The starting design was a helical minibinder directed at a DUF2513 domain-containing protein from Paenibacillus.

Target sequence: MKRDMEVIIETLKFIEENNENNPKLVIKLDNQEFGLVQYNVGLMFEHGLIHATPVKVSGSRVVEYLVKGLTWEGHEFLDSVRNDNVLEKAKSLAKEKGSKLFDLPFEIIKGLAVKAAQSYFLG

Starting design: HPLSPASARALKREIAREGRSIFRFLMSRRRFYRRLYRQDERALRRARGGGRRERRQLRREIRQLRRIIRRIERNAARFIAFVTILLLAV

Predicted starting complex, target first:
Amino acid sequence: MKRDMEVIIETLKFIEENNENNPKLVIKLDNQEFGLVQYNVGLMFEHGLIHATPVKVSGSRVVEYLVKGLTWEGHEFLDSVRNDNVLEKAKSLAKEKGSKLFDLPFEIIKGLAVKAAQSYFLG
Amino acid sequence: HPLSPASARALKREIAREGRSIFRFLMSRRRFYRRLYRQDERALRRARGGGRRERRQLRREIRQLRRIIRRIERNAARFIAFVTILLLAV
Repeated sequence: MKRDMEVIIETLKFIEENNENNPKLVIKLDNQEFGLVQYNVGLMFEHGLIHATPVKVSGSRVVEYLVKGLTWEGHEFLDSVRNDNVLEKAKSLAKEKGSKLFDLPFEIIKGLAVKAAQSYFLG
Repeated sequence: HPLSPASARALKREIAREGRSIFRFLMSRRRFYRRLYRQDERALRRARGGGRRERRQLRREIRQLRRIIRRIERNAARFIAFVTILLLAV
């Protein structure tokens, strides 16, 4: 398996979007193989980009990671590779923080179902 | 507020899309552990004249991997049931 900068950047974004109140985050990326993701998460852990707990078999073999969050260096790296377009950042933040009032129950129900599925079935 | 028919259909589509994404993740996770399991089985066969400690370690790891694979399979089955019930409730 190889270092894959696309996987690394996607993982950093995933952690940033999903780190709230979850100290044992399992990294799930669309269209990425599990093993490749864990390999790259391991590189990120070794190089100080993330706080994580290795999961081992047979006492010493690391097979996956539970992620606690980004380190300061992880945030700096993500900022350095992210598009600095202020308008795109403002649009992303507004979408994340500001649900339209009449759409609120829909987004709440969807969010709860996704979090429940992630918590129950990925753990 | 109760959901309009259009909102219910949209919610069902999002649930199904996320359900497929989670199922693909579980299957990818299972493939990864099955690959490790097969590697260890091959290593155990190659070690049949080798040290007892090495063979014992491989057998322990094979058991752990089998348990992990079974857990993933059970979780996938329960997840399918969960998604099915959720889609019916909407």

The binder's first helix lay along the target. Its early residues reached the target's F106, I109 and K110, its middle covered the stretch from K28 to G35, and its later residues met strand residues R61, V63 and E64. The second helix touched the target's V57, S58 and R61 and, farther along, A117 and F121.

All structures and binding outcomes here were computed, and none was measured. Each variant was made from and compared with the parent sequence, the best design up to that point.

## Variant 1

The replacements were L to M at position 11, F to I at 25 and F to D at 79. Binder L11 had rested on the target's F106, I109 and K110, F25 on V26, K28, F34 and L122, and F79 on A117 and F121. Predicted binding was essentially unchanged, and the parent sequence stayed. The binder shifted, I25 lay against target K28 and D30, and M11 and D79 had no steady partners. A new salt bridge from binder R24 to D30 may have offset the lost packing.

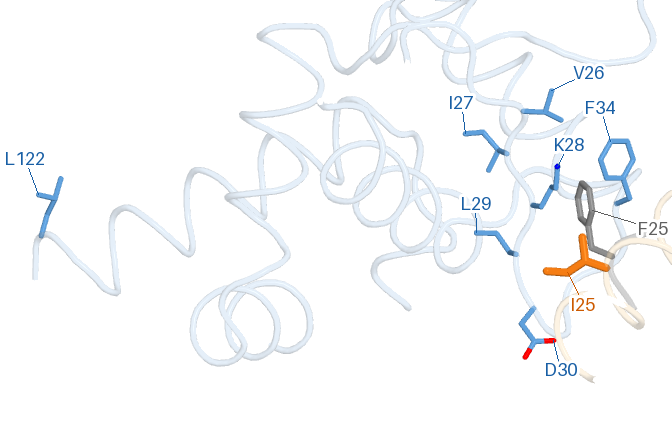
F to I at position 25 near target V26, K28, D30, F34 and L122, with the old side chain gray, the new one orange and target residues blue. The close-ups each come from a single predicted structure, whose polar contacts are dashed; the text follows the consensus of the predictions, so the two can differ.

## Variant 2

This variant combined S to H at position 21, I to L at 68 and R to E at 78. Binder S21 had hydrogen-bonded to target K28 and D30, I68 had grazed V57, and R78 had leaned on F121. Predicted binding was much weaker. The binder moved, H21 and E78 found no stable contacts, and L68 still only brushed V57. Histidine may have been too bulky for serine's place.

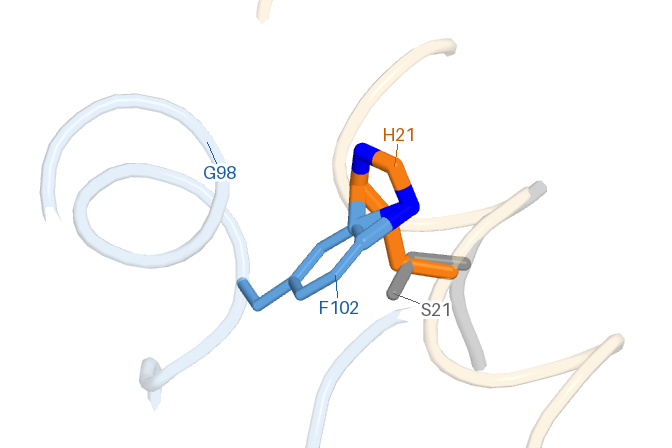
S to H at position 21 near target G98 and F102, with the old binder superimposed on the new pose.

## Variant 3

F became L at position 25 and Y at 79, altering the rings that met the target's V26, K28, F34 and L122, and its A117 and F121, respectively. The result was a poorer predicted binder. L25 kept only target K28 and L122, and Y79 only F121. Leucine's shorter reach may have contributed, although variant 1 had tolerated losing the same ring.

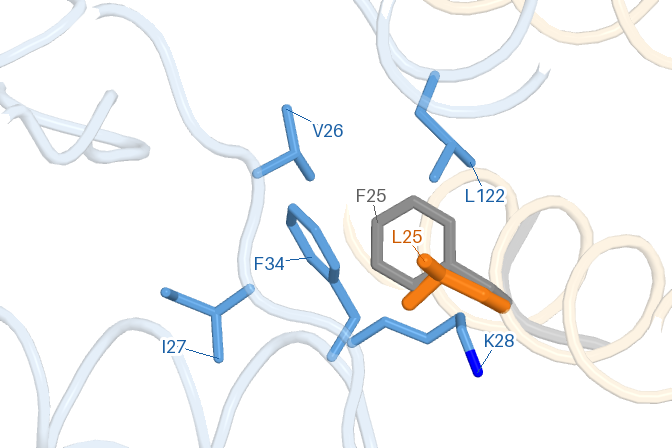
F to L at position 25 beside target V26, K28, F34 and L122.

## Variant 4

S to R at position 21 altered the hydrogen-bond partner of target K28 and D30, and L to M at 65 changed a residue that skimmed V57. The pair was predicted to be deleterious. R21 formed a salt bridge with D30 but lost the bond to K28, while M65 remained peripheral. A long, positive side chain probably suited the neighboring lysine less well than serine did.

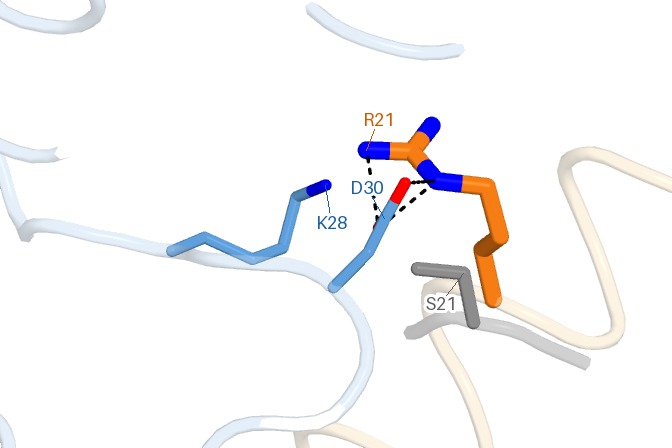
S to R at position 21 beside target K28 and D30.

## Variant 5

Here the replacements were R to L at position 29, F to L at 32 and D to W at 40. Binder R29 had lain on target F34, paired with E64 and hydrogen-bonded to the L122 backbone. F32 had covered F34, G35 and V63, and D40 had paired with R61. Predicted binding was sharply reduced, and no reliable complex emerged. Removing the charges that complemented E64 and R61 was a plausible cause.

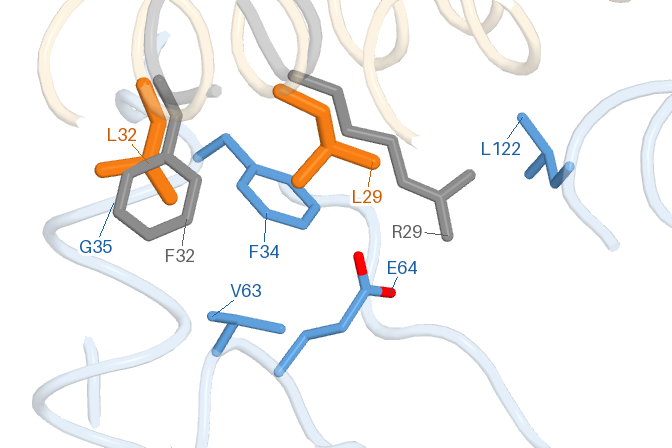
R to L at position 29 and F to L at 32, superimposed on the earlier pose near target F34, G35, V63 and E64.

## Variant 6

S to E at position 21 accompanied L to Y at 36. The serine had bonded to target K28 and D30, and the leucine had rested against R61. These replacements were expected to hurt badly. Y36 reached both R61 and V63, but E21 sat against the target's D30, where like charges probably repelled.

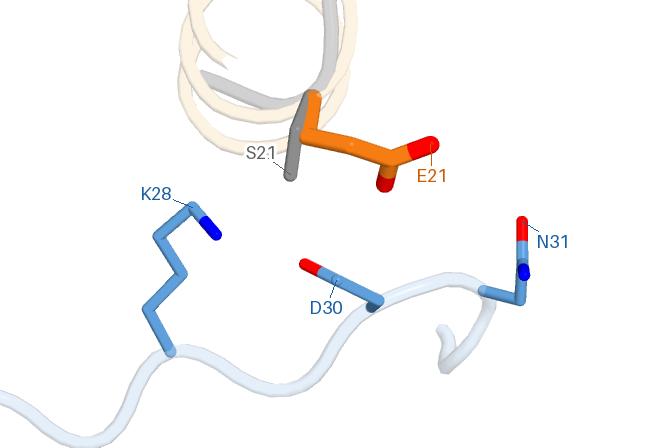
S to E at position 21 near target K28, D30 and N31.

## Variant 7

The binder received I to E at position 22, F to L at 32 and L to W at 36. The old residues had touched target K28, the F34/G35/V63 patch and R61, respectively. It became a far poorer predicted binder, with no dependable placement. Shrinking one hydrophobic side chain while enlarging the one a turn away may have spoiled the fit.

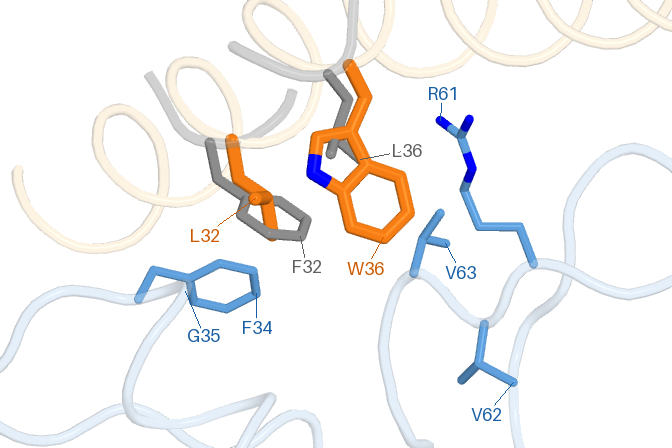
F to L at position 32 and L to W at 36 near target F34, G35, R61 and V63.

## Variant 8

The replacements were E to D at position 14, R to F at 29 and F to Y at 32. Binder E14 had touched target F106 and K110, R29 had engaged F34, E64 and L122, and F32 had covered F34, G35 and V63. Predicted binding fell steeply, and the pose was uncertain. Phenylalanine could not reproduce arginine's salt bridge, and tyrosine's hydroxyl may have fitted the nonpolar patch poorly.

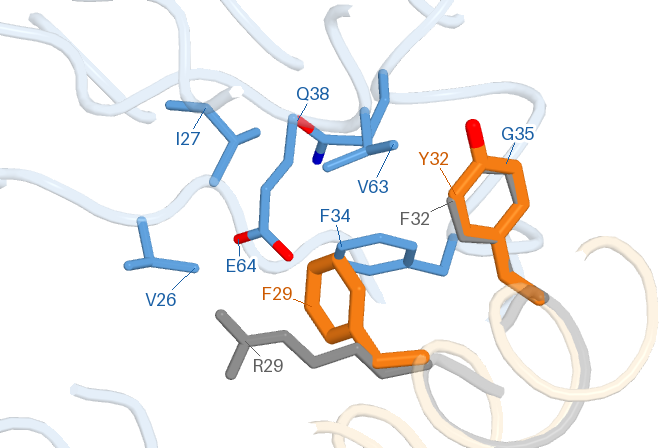
R to F at position 29 and F to Y at 32, overlaid on the earlier pose near target F34, G35, V63 and E64.

## Variant 9

R to E at position 24 and Q to E at 39 changed residues that had only brushed target N31 and R61, respectively. F to V at 79 removed the ring lying on A117 and F121. Predicted binding was stronger, and this became the parent sequence. E39 gained a salt bridge to R61, whereas E24 and V79 had no steady contacts and binder L11 left the F106 patch. The added charge pair was the likeliest benefit, though it was not tested alone.

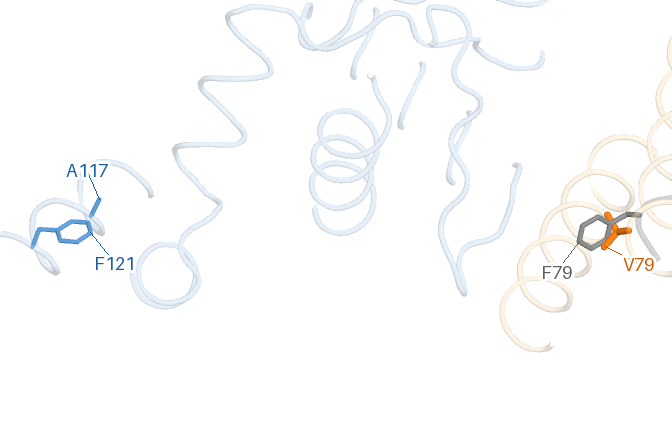
F to V at position 79 near target A117 and F121.

## Variant 10

Y to K at position 33 came with E to P at 61 and I to P at 68. Binder Y33 had rested on target V63 and hydrogen-bonded to E64. Binder E61 had touched V57 and S58 and paired with R61, while I68 had grazed V57. Predicted binding was reduced. K33 paired with E64 but left V63, P61 kept only S58, and P68 had no steady partner. Besides costing the bridge to R61, proline may have strained the second helix.

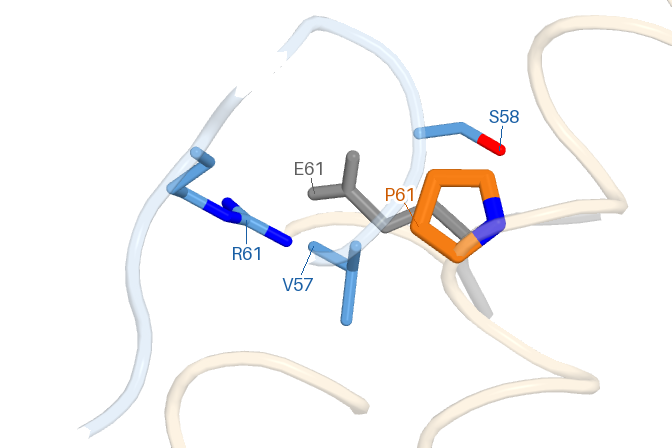
E to P at position 61 beside target V57, S58 and R61.

## Variant 11

This variant carried F to M at position 25, Y to N at 33 and E to T at 61. The old residues had contacted the target's V26, K28 and F34, its V63 and E64, and its V57, S58 and R61, respectively. The combination was predicted to be strongly deleterious and gave no trustworthy pose. Losing aromatic surface and a salt bridge together was probably too costly.

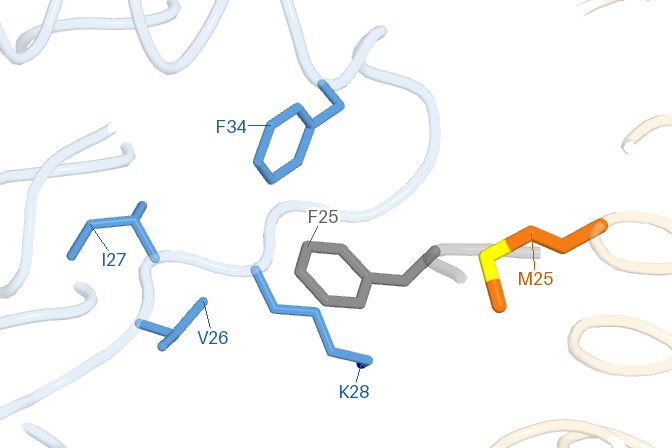
F to M at position 25, superimposed on the earlier pose near target V26, K28 and F34.

## Variant 12

H to G at position 1 and R to A at 13 changed residues with no steady target contact. Predicted binding improved, and both replacements passed into the parent sequence. Neither new residue engaged the target, so the contacts did not explain the gain.

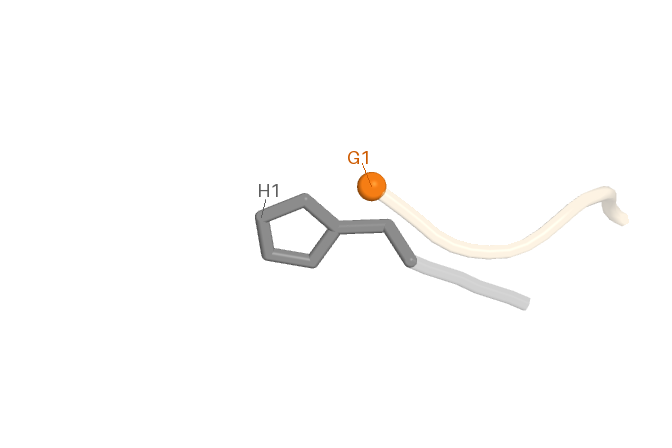
H to G at position 1, with no target residue close enough to draw.

## Variant 13

The replacements were R to L at position 29, L to D at 36 and E to Q at 61. Binder R29 had engaged target F34 and E64, L36 had touched R61 and V63, and E61 had met V57 and R61. Predicted binding was far weaker, with no reliable placement. The likely costs were the lost charge pairing and an aspartate where leucine had covered nonpolar V63.

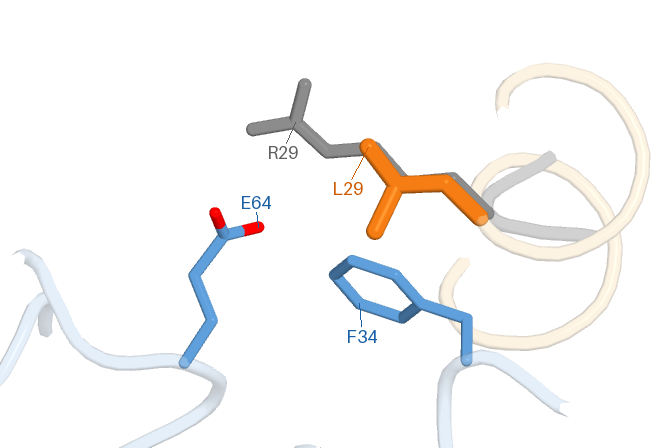
R to L at position 29, overlaid on the earlier pose near target F34 and E64.

## Variant 14

F to N at position 25 joined F to L at 32 and I to M at 68. Binder F25 had lain on target K28 and F34, F32 on F34, G35 and V63, and I68 at the edge of V57. This was a much poorer predicted binder. In a shifted pose, N25 lost F34 and L32 lost V63, although M68 settled onto V57. The smaller side chains apparently left the hydrophobic center less well covered.

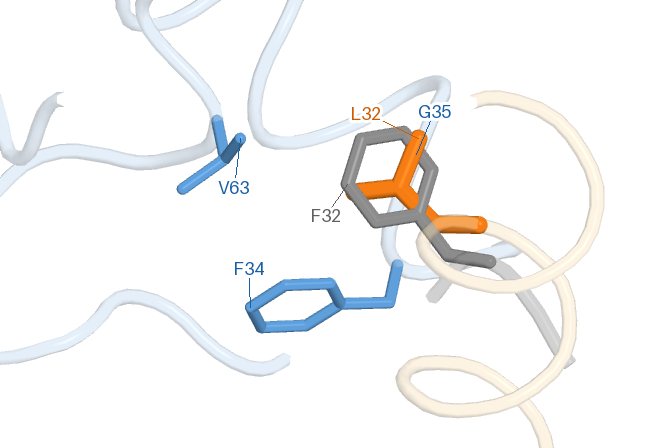
F to L at position 32 beside target F34, G35 and V63.

## Variant 15

F to N at position 25 was paired with R to Q at 31. The phenylalanine had touched target K28 and F34, and the arginine had formed a salt bridge with E33. The pair was expected to hurt severely. N25 kept only K28, Q31 had no steady partner, and hydrogen bonds from binder S21 to K28 and S28 to E33 disappeared. The lost packing and charge may have loosened the neighboring polar network.

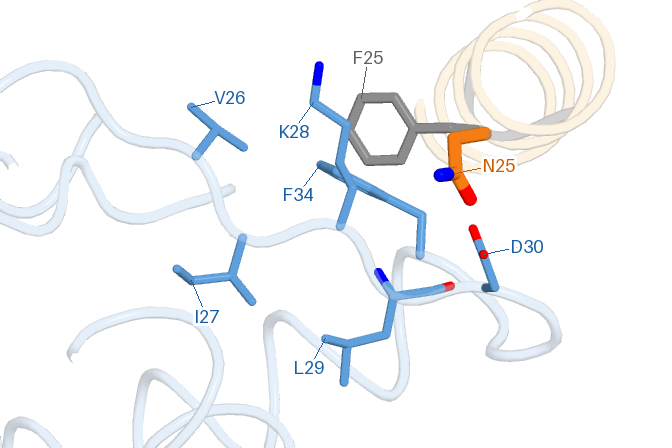
F to N at position 25 near target K28, D30 and F34.

## Variant 16

D to Q at position 40 altered a salt-bridge partner of target R61. Q to M at 64 changed a residue that lay on V57 and S58 and hydrogen-bonded to the S58 backbone. Predicted binding was greatly reduced, and no convincing pose emerged. Neutral glutamine could not form the bridge, and methionine lacked the amide for the backbone bond, so either may have mattered.

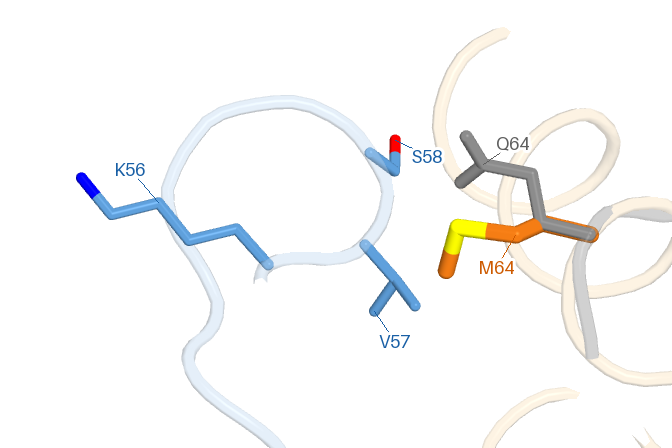
Q to M at position 64, superimposed on the earlier pose near target K56, V57 and S58.

## The final design and the target's preferences

Variant 12 was the best overall, a far better predicted binder than the start, with a confidently modelled interface. It carried H to G at position 1, R to A at 13, R to E at 24, Q to E at 39 and F to V at 79.

Final design: GPLSPASARALKAEIAREGRSIFEFLMSRRRFYRRLYREDERALRRARGGGRRERRQLRREIRQLRRIIRRIERNAARVIAFVTILLLAV

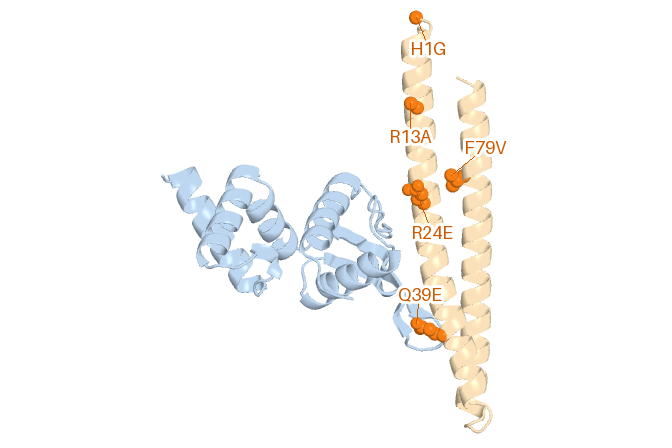
The final complex, with the target pale blue, the binder pale orange and side chains that differ from the start as orange spheres.

The predictions favored a hydrophobic center, with binder F25, F32, Y33 and L36 covering the target's F34, G35 and V63 between them. Around it they favored matched charges: binder R29 and R31 facing target E64 and E33, and binder E39, D40 and E61 facing target R61. Neutral polar residues completed the interface, with binder S21 bonding to target K28 and D30, S28 to E33 and the F34 backbone, and Q64 to the S58 backbone. Contacts with target F106 and F121 appeared dispensable.

Because replacements came in groups, the cautions for individual positions remained inferences. The predictions disfavored larger or charged residues at binder position 21, polar ones at 25, leucine or tyrosine at 32, prolines in the second helix, and removal of the charges facing the target's E33, R61 and E64.